The target was the bifunctional sulfate adenylyltransferase subunit 1/adenylylsulfate kinase protein from Rhodanobacteraceae, possibly just one domain of it: MHDHTREHAPRWILRPRQQRWLERLLDNELAPLHGFLGRADYDSVLAAMHLADGTPWPFPVTLDVDEAFAATLDAGARIALCSPHGEPLARLDLSDIYYPDHLREVRLLYGHMDRRHPAIVQLLRHTGAVYLGGRVHDWRGVAVPRRPLDDAVGMVSSSHDLWGGNGSLHAIEPVGACVSHLLH

The starting design was a 65-residue minibinder with three helices: MSEEELEALRARKVAALIAYAKPKGKPLEELLEEFEYQIDIQDDDGAGEFYALADILRAYLESQQ

All structures and binding effects here were computed, and they would need confirming by experiment.

The site had a nonpolar patch formed by target M49 and P56 through F59, against which binder A16, L17, A19, Y20, F35 and L53 rested. Target R17, R20, W21 and R24 offered charges and hydrogen bonds, while target L108 through G111 met the binder's first and third helices.

The first mutant, Y20E with F35Y, Q42S and L53K, was computed against the starting design and came out strongly negative for binding. Binder Y20, F35 and L53 had all touched target F59, and binder Q42 had hydrogen-bonded to target R20. The mutant could not be placed reliably, plausibly because two new charges faced a nonpolar patch. The starting design remained the current lead.

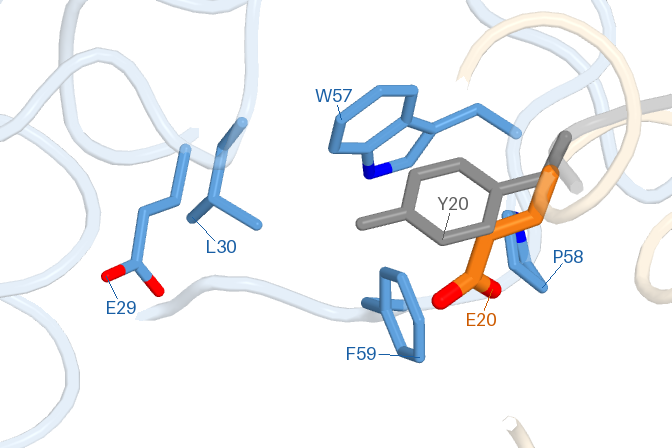
Y20E laid onto the earlier pose, with the old side chain gray, the new one orange, and target W57, P58, F59 and their neighbors blue. The close-ups each come from a single predicted structure, whose polar contacts are dashed; some don't hold up in repeat predictions, and the text doesn't count them.

A19I with Y51N was modeled next, and it appeared to impair binding severely. Binder A19 had sat against target P56, and binder Y51 against target H117. No dependable pose emerged, so crowding at the first position and loss of a ring at the second were only possible explanations.

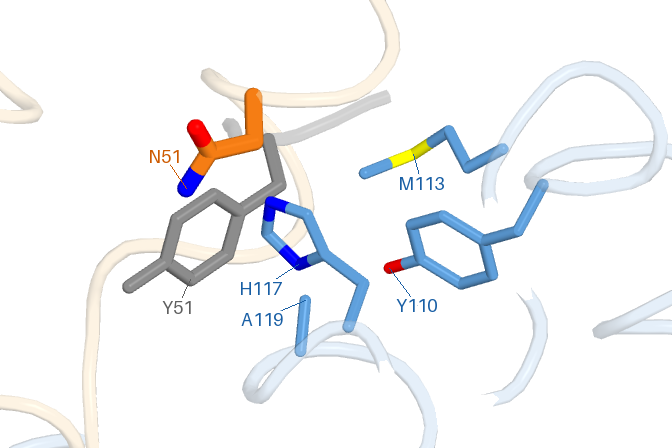
Y51N beside target Y110, M113, H117 and A119.

For the mutant with D44E and L53F, both in helix 3, binding was expected to be stronger than the current lead's. Binder position 44 lost its backbone hydrogen bond to target Q122. Binder F53 kept leucine's contacts with target P58 and F59 and added P60, suggesting that a broad ring suited this proline-rich surface. Both changes were carried forward.

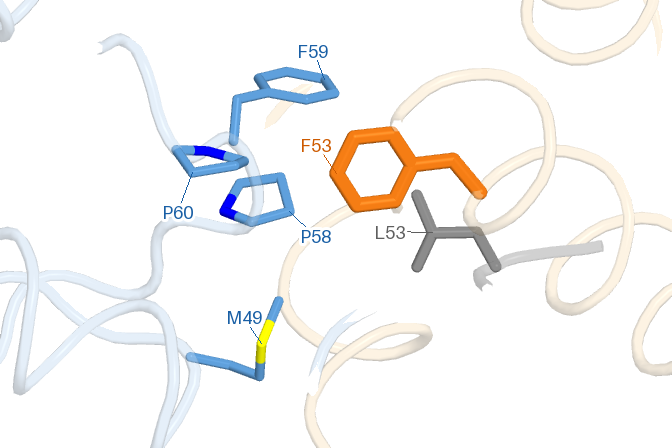
L53F with target M49, P58, F59 and P60.

Computed against the current lead, P23Y with E44P was flat for binding. In a shifted pose, binder Y23 reached target P32, T55 and P56, where proline had made no lasting contact. Binder P44 no longer brushed target Q122, and binder R12 and A16 each lost some packing, so gains and losses may have canceled. The mutant was set aside.

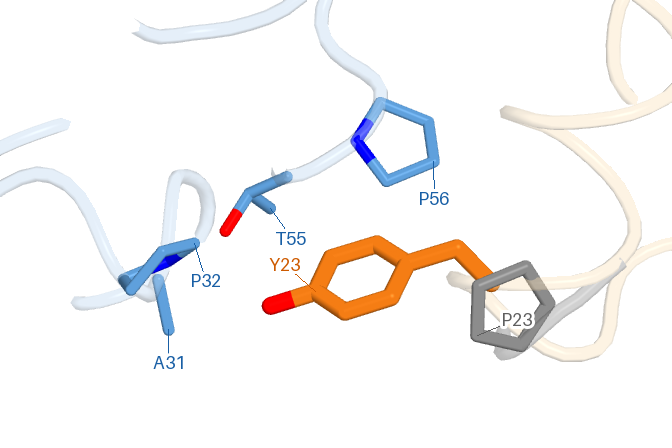
P23Y near target P32, T55 and P56, with the old binder laid onto the new pose.

When A16D and D45P were modeled, they appeared to weaken binding greatly. The pose moved, and binder D16 kept target M49 but lost P58. Binder P45 touched target Q122, giving up aspartate's salt bridge to target R15 and hydrogen bond to the R17 backbone. A charge against nonpolar residues or a rigid proline early in helix 3 could have been responsible.

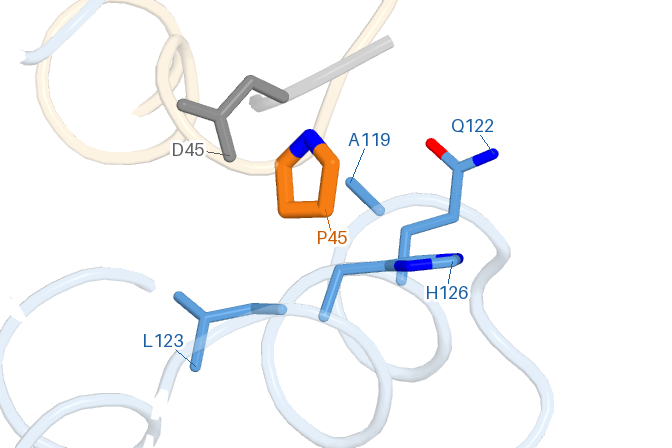
D45P near target A119, Q122 and L123, with the old binder laid onto the new pose.

For R12I, Y20I, G48I and F50Y together, predicted binding was far weaker than the current lead's. Binder R12 had hydrogen-bonded to the target A47 backbone, and the binder G48 backbone to target Y110. Binder Y20 had covered target W57 and F59, and binder F50 target W21 and R24. Without a trustworthy pose, no single change could be blamed.

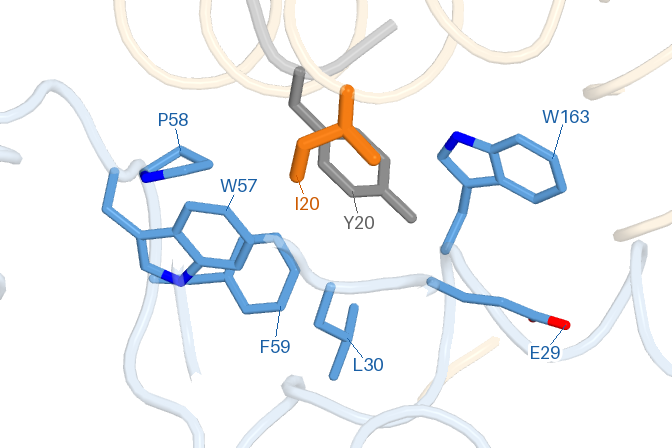
Y20I among target L30, W57, P58 and F59.

P23Y with F50Y, computed against the current lead, was positive for binding. The pose shifted, and binder Y23 again lay on target P32, T55 and P56. Binder Y50 packed against target W21 and F59 and hydrogen-bonded to R24, as suits a ring with a polar tip. The earlier flat result with P23Y hinted that F50Y helped, although E44P clouded that comparison. This mutant became the lead.

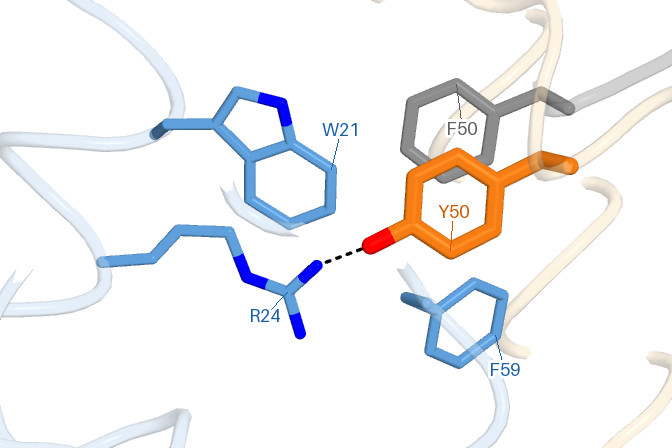
F50Y with target W21, R24 and F59.

Modeling M1D, R10N, R12G and A19M suggested that they impaired binding. Binder D1 lost target R107, binder N10 only grazed target H112, and binder G12 had no persistent partner. Binder M19 simply met target P56, as alanine had. Thinner contact near the binder's N terminus may have mattered, as may glycine's tendency to loosen a helix.

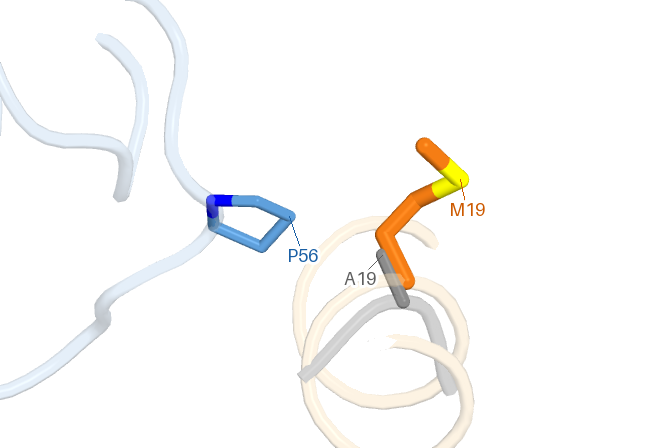
A19M next to target P56.

For the E5Y and A52M mutant, binding was expected to be weaker than the current lead's. Binder Y5 exchanged a salt bridge with target R107 for glancing contacts. Binder M52 stayed on target L109 and Y110 but lost a backbone hydrogen bond to target H112, which also parted from binder K13. The added bulk apparently did not repay the lost polar contacts.

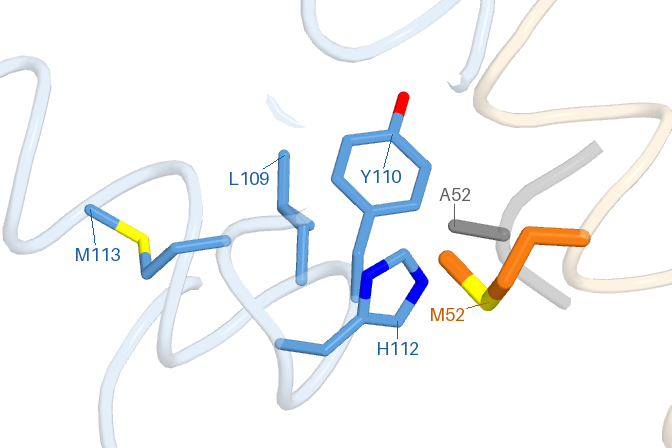
A52M beside target L109, Y110, H112 and M113.

Q42N with Y50F, computed against the current lead, was negative for binding. Binder N42, in the loop before helix 3, stayed against target R20 and added a hydrogen bond to it. Binder F50 still met target W21 and F59, but without a hydroxyl it could only rest against target R24. The result supported a role for tyrosine's hydrogen bond, although the two changes were not separated.

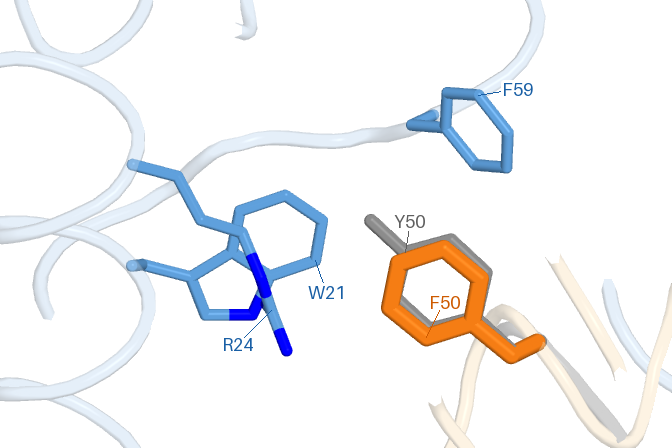
Y50F with target W21, R24 and F59.

I41L and G48T were modeled together and appeared to leave binding about the same. Binder L41, in helix 2, scarcely reached target R20. Binder T48 gained a backbone hydrogen bond to target Y110, while binder E49 lost its own to the same residue. This looked like an even trade, and neither change was kept.

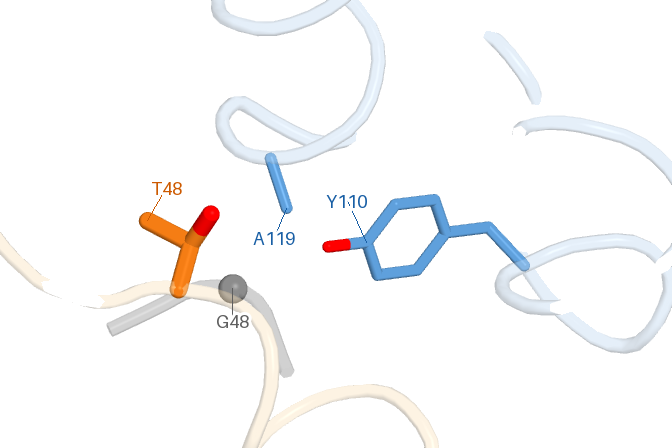
G48T with target Y110 and A119.

For K13F with I41W, predicted binding was weaker than the current lead's. Binder K13 had hydrogen-bonded to target H112 and the backbones of L108 and L109. Phenylalanine packed in the same area, but its side chain could make none of those bonds. Binder W41 merely skimmed target R20. The contacts did not settle whether the lost bonds or the bulk of either ring was at fault.

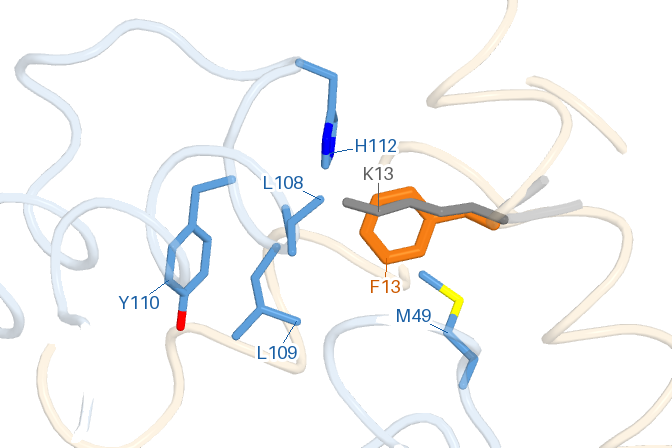
K13F among target M49, L108, L109, Y110 and H112.

Computed against the current lead, A52K with F53A was strongly negative for binding. Binder F53 had spanned target M49, P58, F59 and L109, whereas alanine reached only F59. Binder K52 kept target Y110 but lost L109 and the backbone hydrogen bond to H112. Removing the ring probably left a gap in the nonpolar contact, and a new charge beside it may have added to the cost.

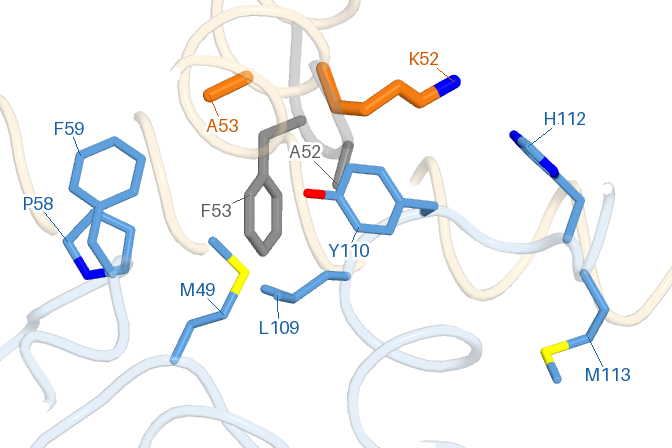
F53A and A52K near target M49, P58, F59, L109, Y110 and H112.

K13L, Y23F, Q42Y and A52I were modeled together and appeared to enhance binding. In a shifted pose, binder I52 nestled among target Y110, M113, H117, A119 and I120, a largely nonpolar cluster suited to a branched side chain. Binder Y42 stayed on target R20 and added a hydrogen bond to target E23, while binder F23 kept tyrosine's packing. Binder L13 touched only target M49, but binder R12 now bonded to the target backbone at L46, A47 and L108, perhaps making up for lysine's lost bonds. All four changes were carried forward, with no way to credit one alone.

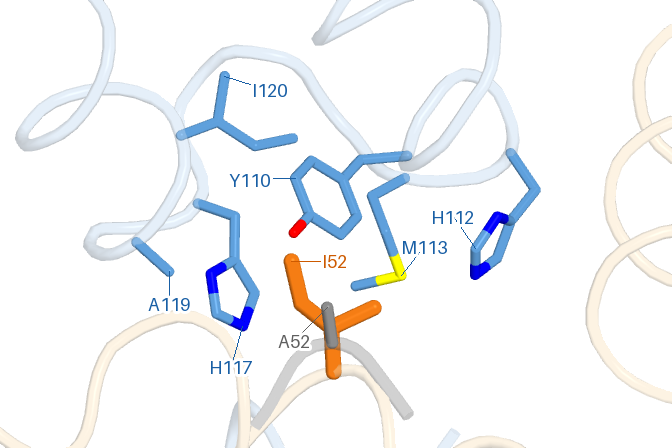
A52I among target Y110, M113, H117, A119 and I120, with the old binder laid onto the new pose.

For Y50E with R58N, binding was expected to be far weaker than the current lead's. Binder E50 formed a salt bridge with target R24 but lost tyrosine's packing against target R20 and W21, and the pose moved. Binder position 58 had no lasting target contact before or after. The likeliest reading was that a matching charge could not replace the ring.

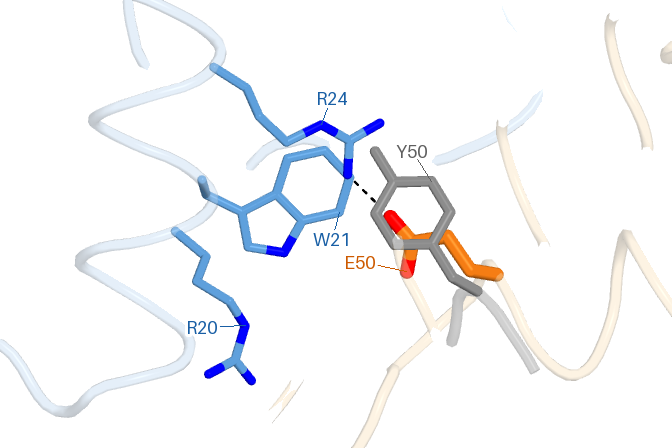
Y50E with target R20, W21 and R24.

The computed comparison of R12I and F23Y with the current lead was strongly negative for binding. Binder I12 still lay against target M49, but arginine's hydrogen bonds to the backbones of target L46, A47 and L108 were gone. Binder Y23 met the same residues as phenylalanine and had been part of an earlier lead, so suspicion fell mainly on R12I.

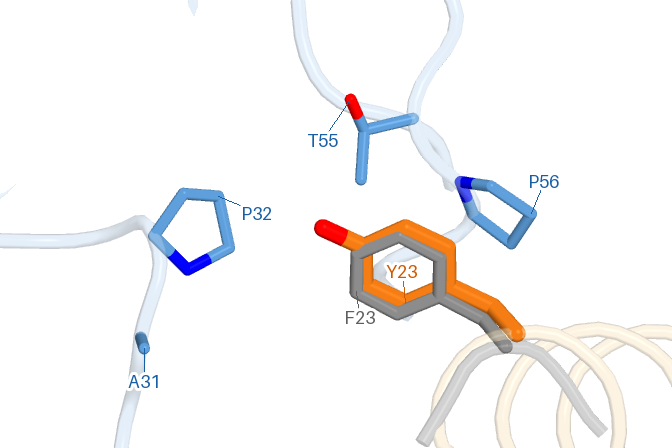
F23Y beside target A31, P32, T55 and P56.

When L13V, Y42L, D43T and D55E were modeled, they appeared to impair binding. Binder V13 kept target M49, and binder E55 only brushed target H117. In the loop, binder L42 stayed on target R20 but lost the hydrogen bond to target E23, and binder T43 made no persistent contact. Nearby, binder D45 and G46 lost hydrogen bonds to target Q122 and R20, so a less firmly held loop region was a plausible cause.

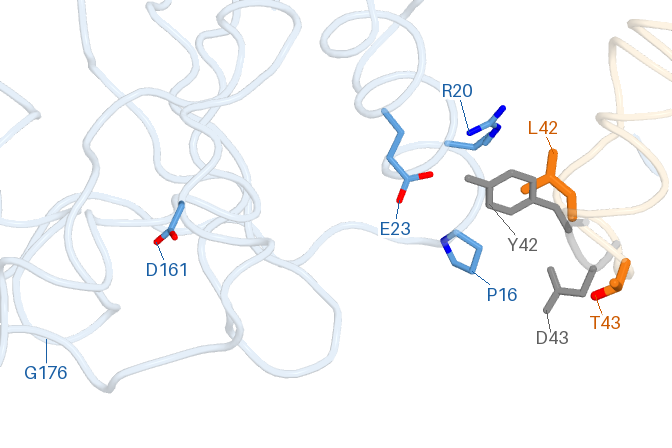
Y42L and D43T near target P16, R20 and E23.

For D45A with G46D, binding was expected to be on par with the current lead's. Binder A45 gave up aspartate's packing against target P16 and its hydrogen bond to target Q122. Binder D46 took over the P16 contact and kept the backbone hydrogen bond to target R20, which may have balanced the loss. Neither change was kept.

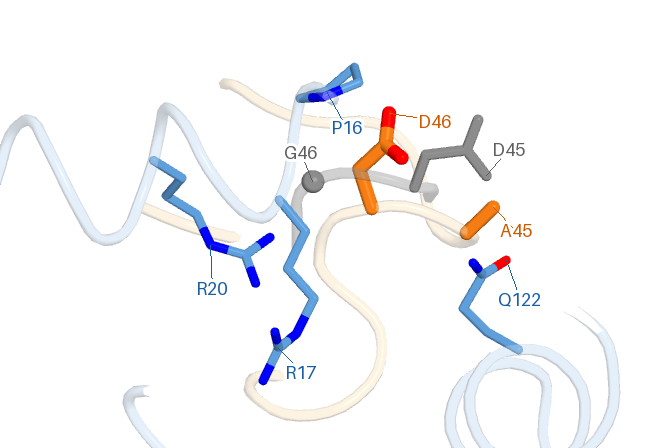
G46D and D45A with target P16, R17, R20 and Q122.

The best design overall carried K13L, P23F, Q42Y, D44E, F50Y, A52I and L53F, and it was predicted to bind far better than the starting design: MSEEELEALRARLVAALIAYAKFKGKPLEELLEEFEYQIDIYDEDGAGEYYIFADILRAYLESQQ

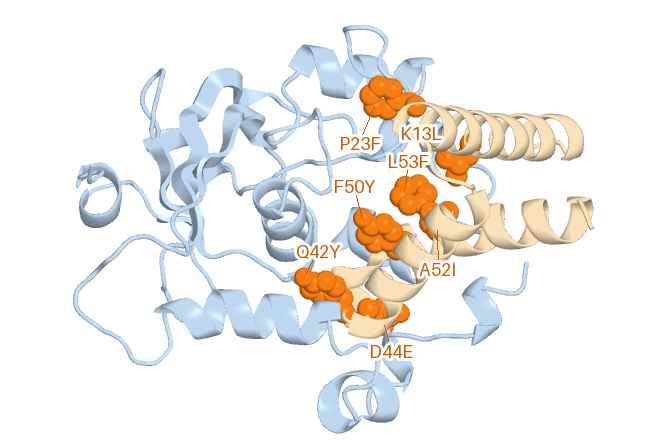
The final complex, with the target pale blue, the binder pale orange, and side chains that differ from the start as orange spheres.

The predictions favored a binder that covered the target's nonpolar patch with aromatic rings. Binder Y20, F35 and F53 gathered around target F59, and a ring at binder position 23 extended the contact to target P32, T55 and P56. Binder L13, A16 and A19 supplied smaller nonpolar contacts with target M49, P58 and P56. At binder position 52, isoleucine reached the cluster from target Y110 to I120, while the mutants carrying methionine or lysine there fared worse.

At the polar edges, the predictions favored side chains that both packed and hydrogen-bonded: binder R12 along the target backbone near M49, binder Y42 on target R20 and E23, and binder Y50 on target W21 and R24. Binder E49 paired with target R17 and R20, although it was never varied. The models disfavored mutants that put charges at binder positions 16, 20, 50, 52 or 53, removed the rings at 20, 50, 51 or 53, or replaced R12. Because every mutant combined changes, each of these preferences remained an inference.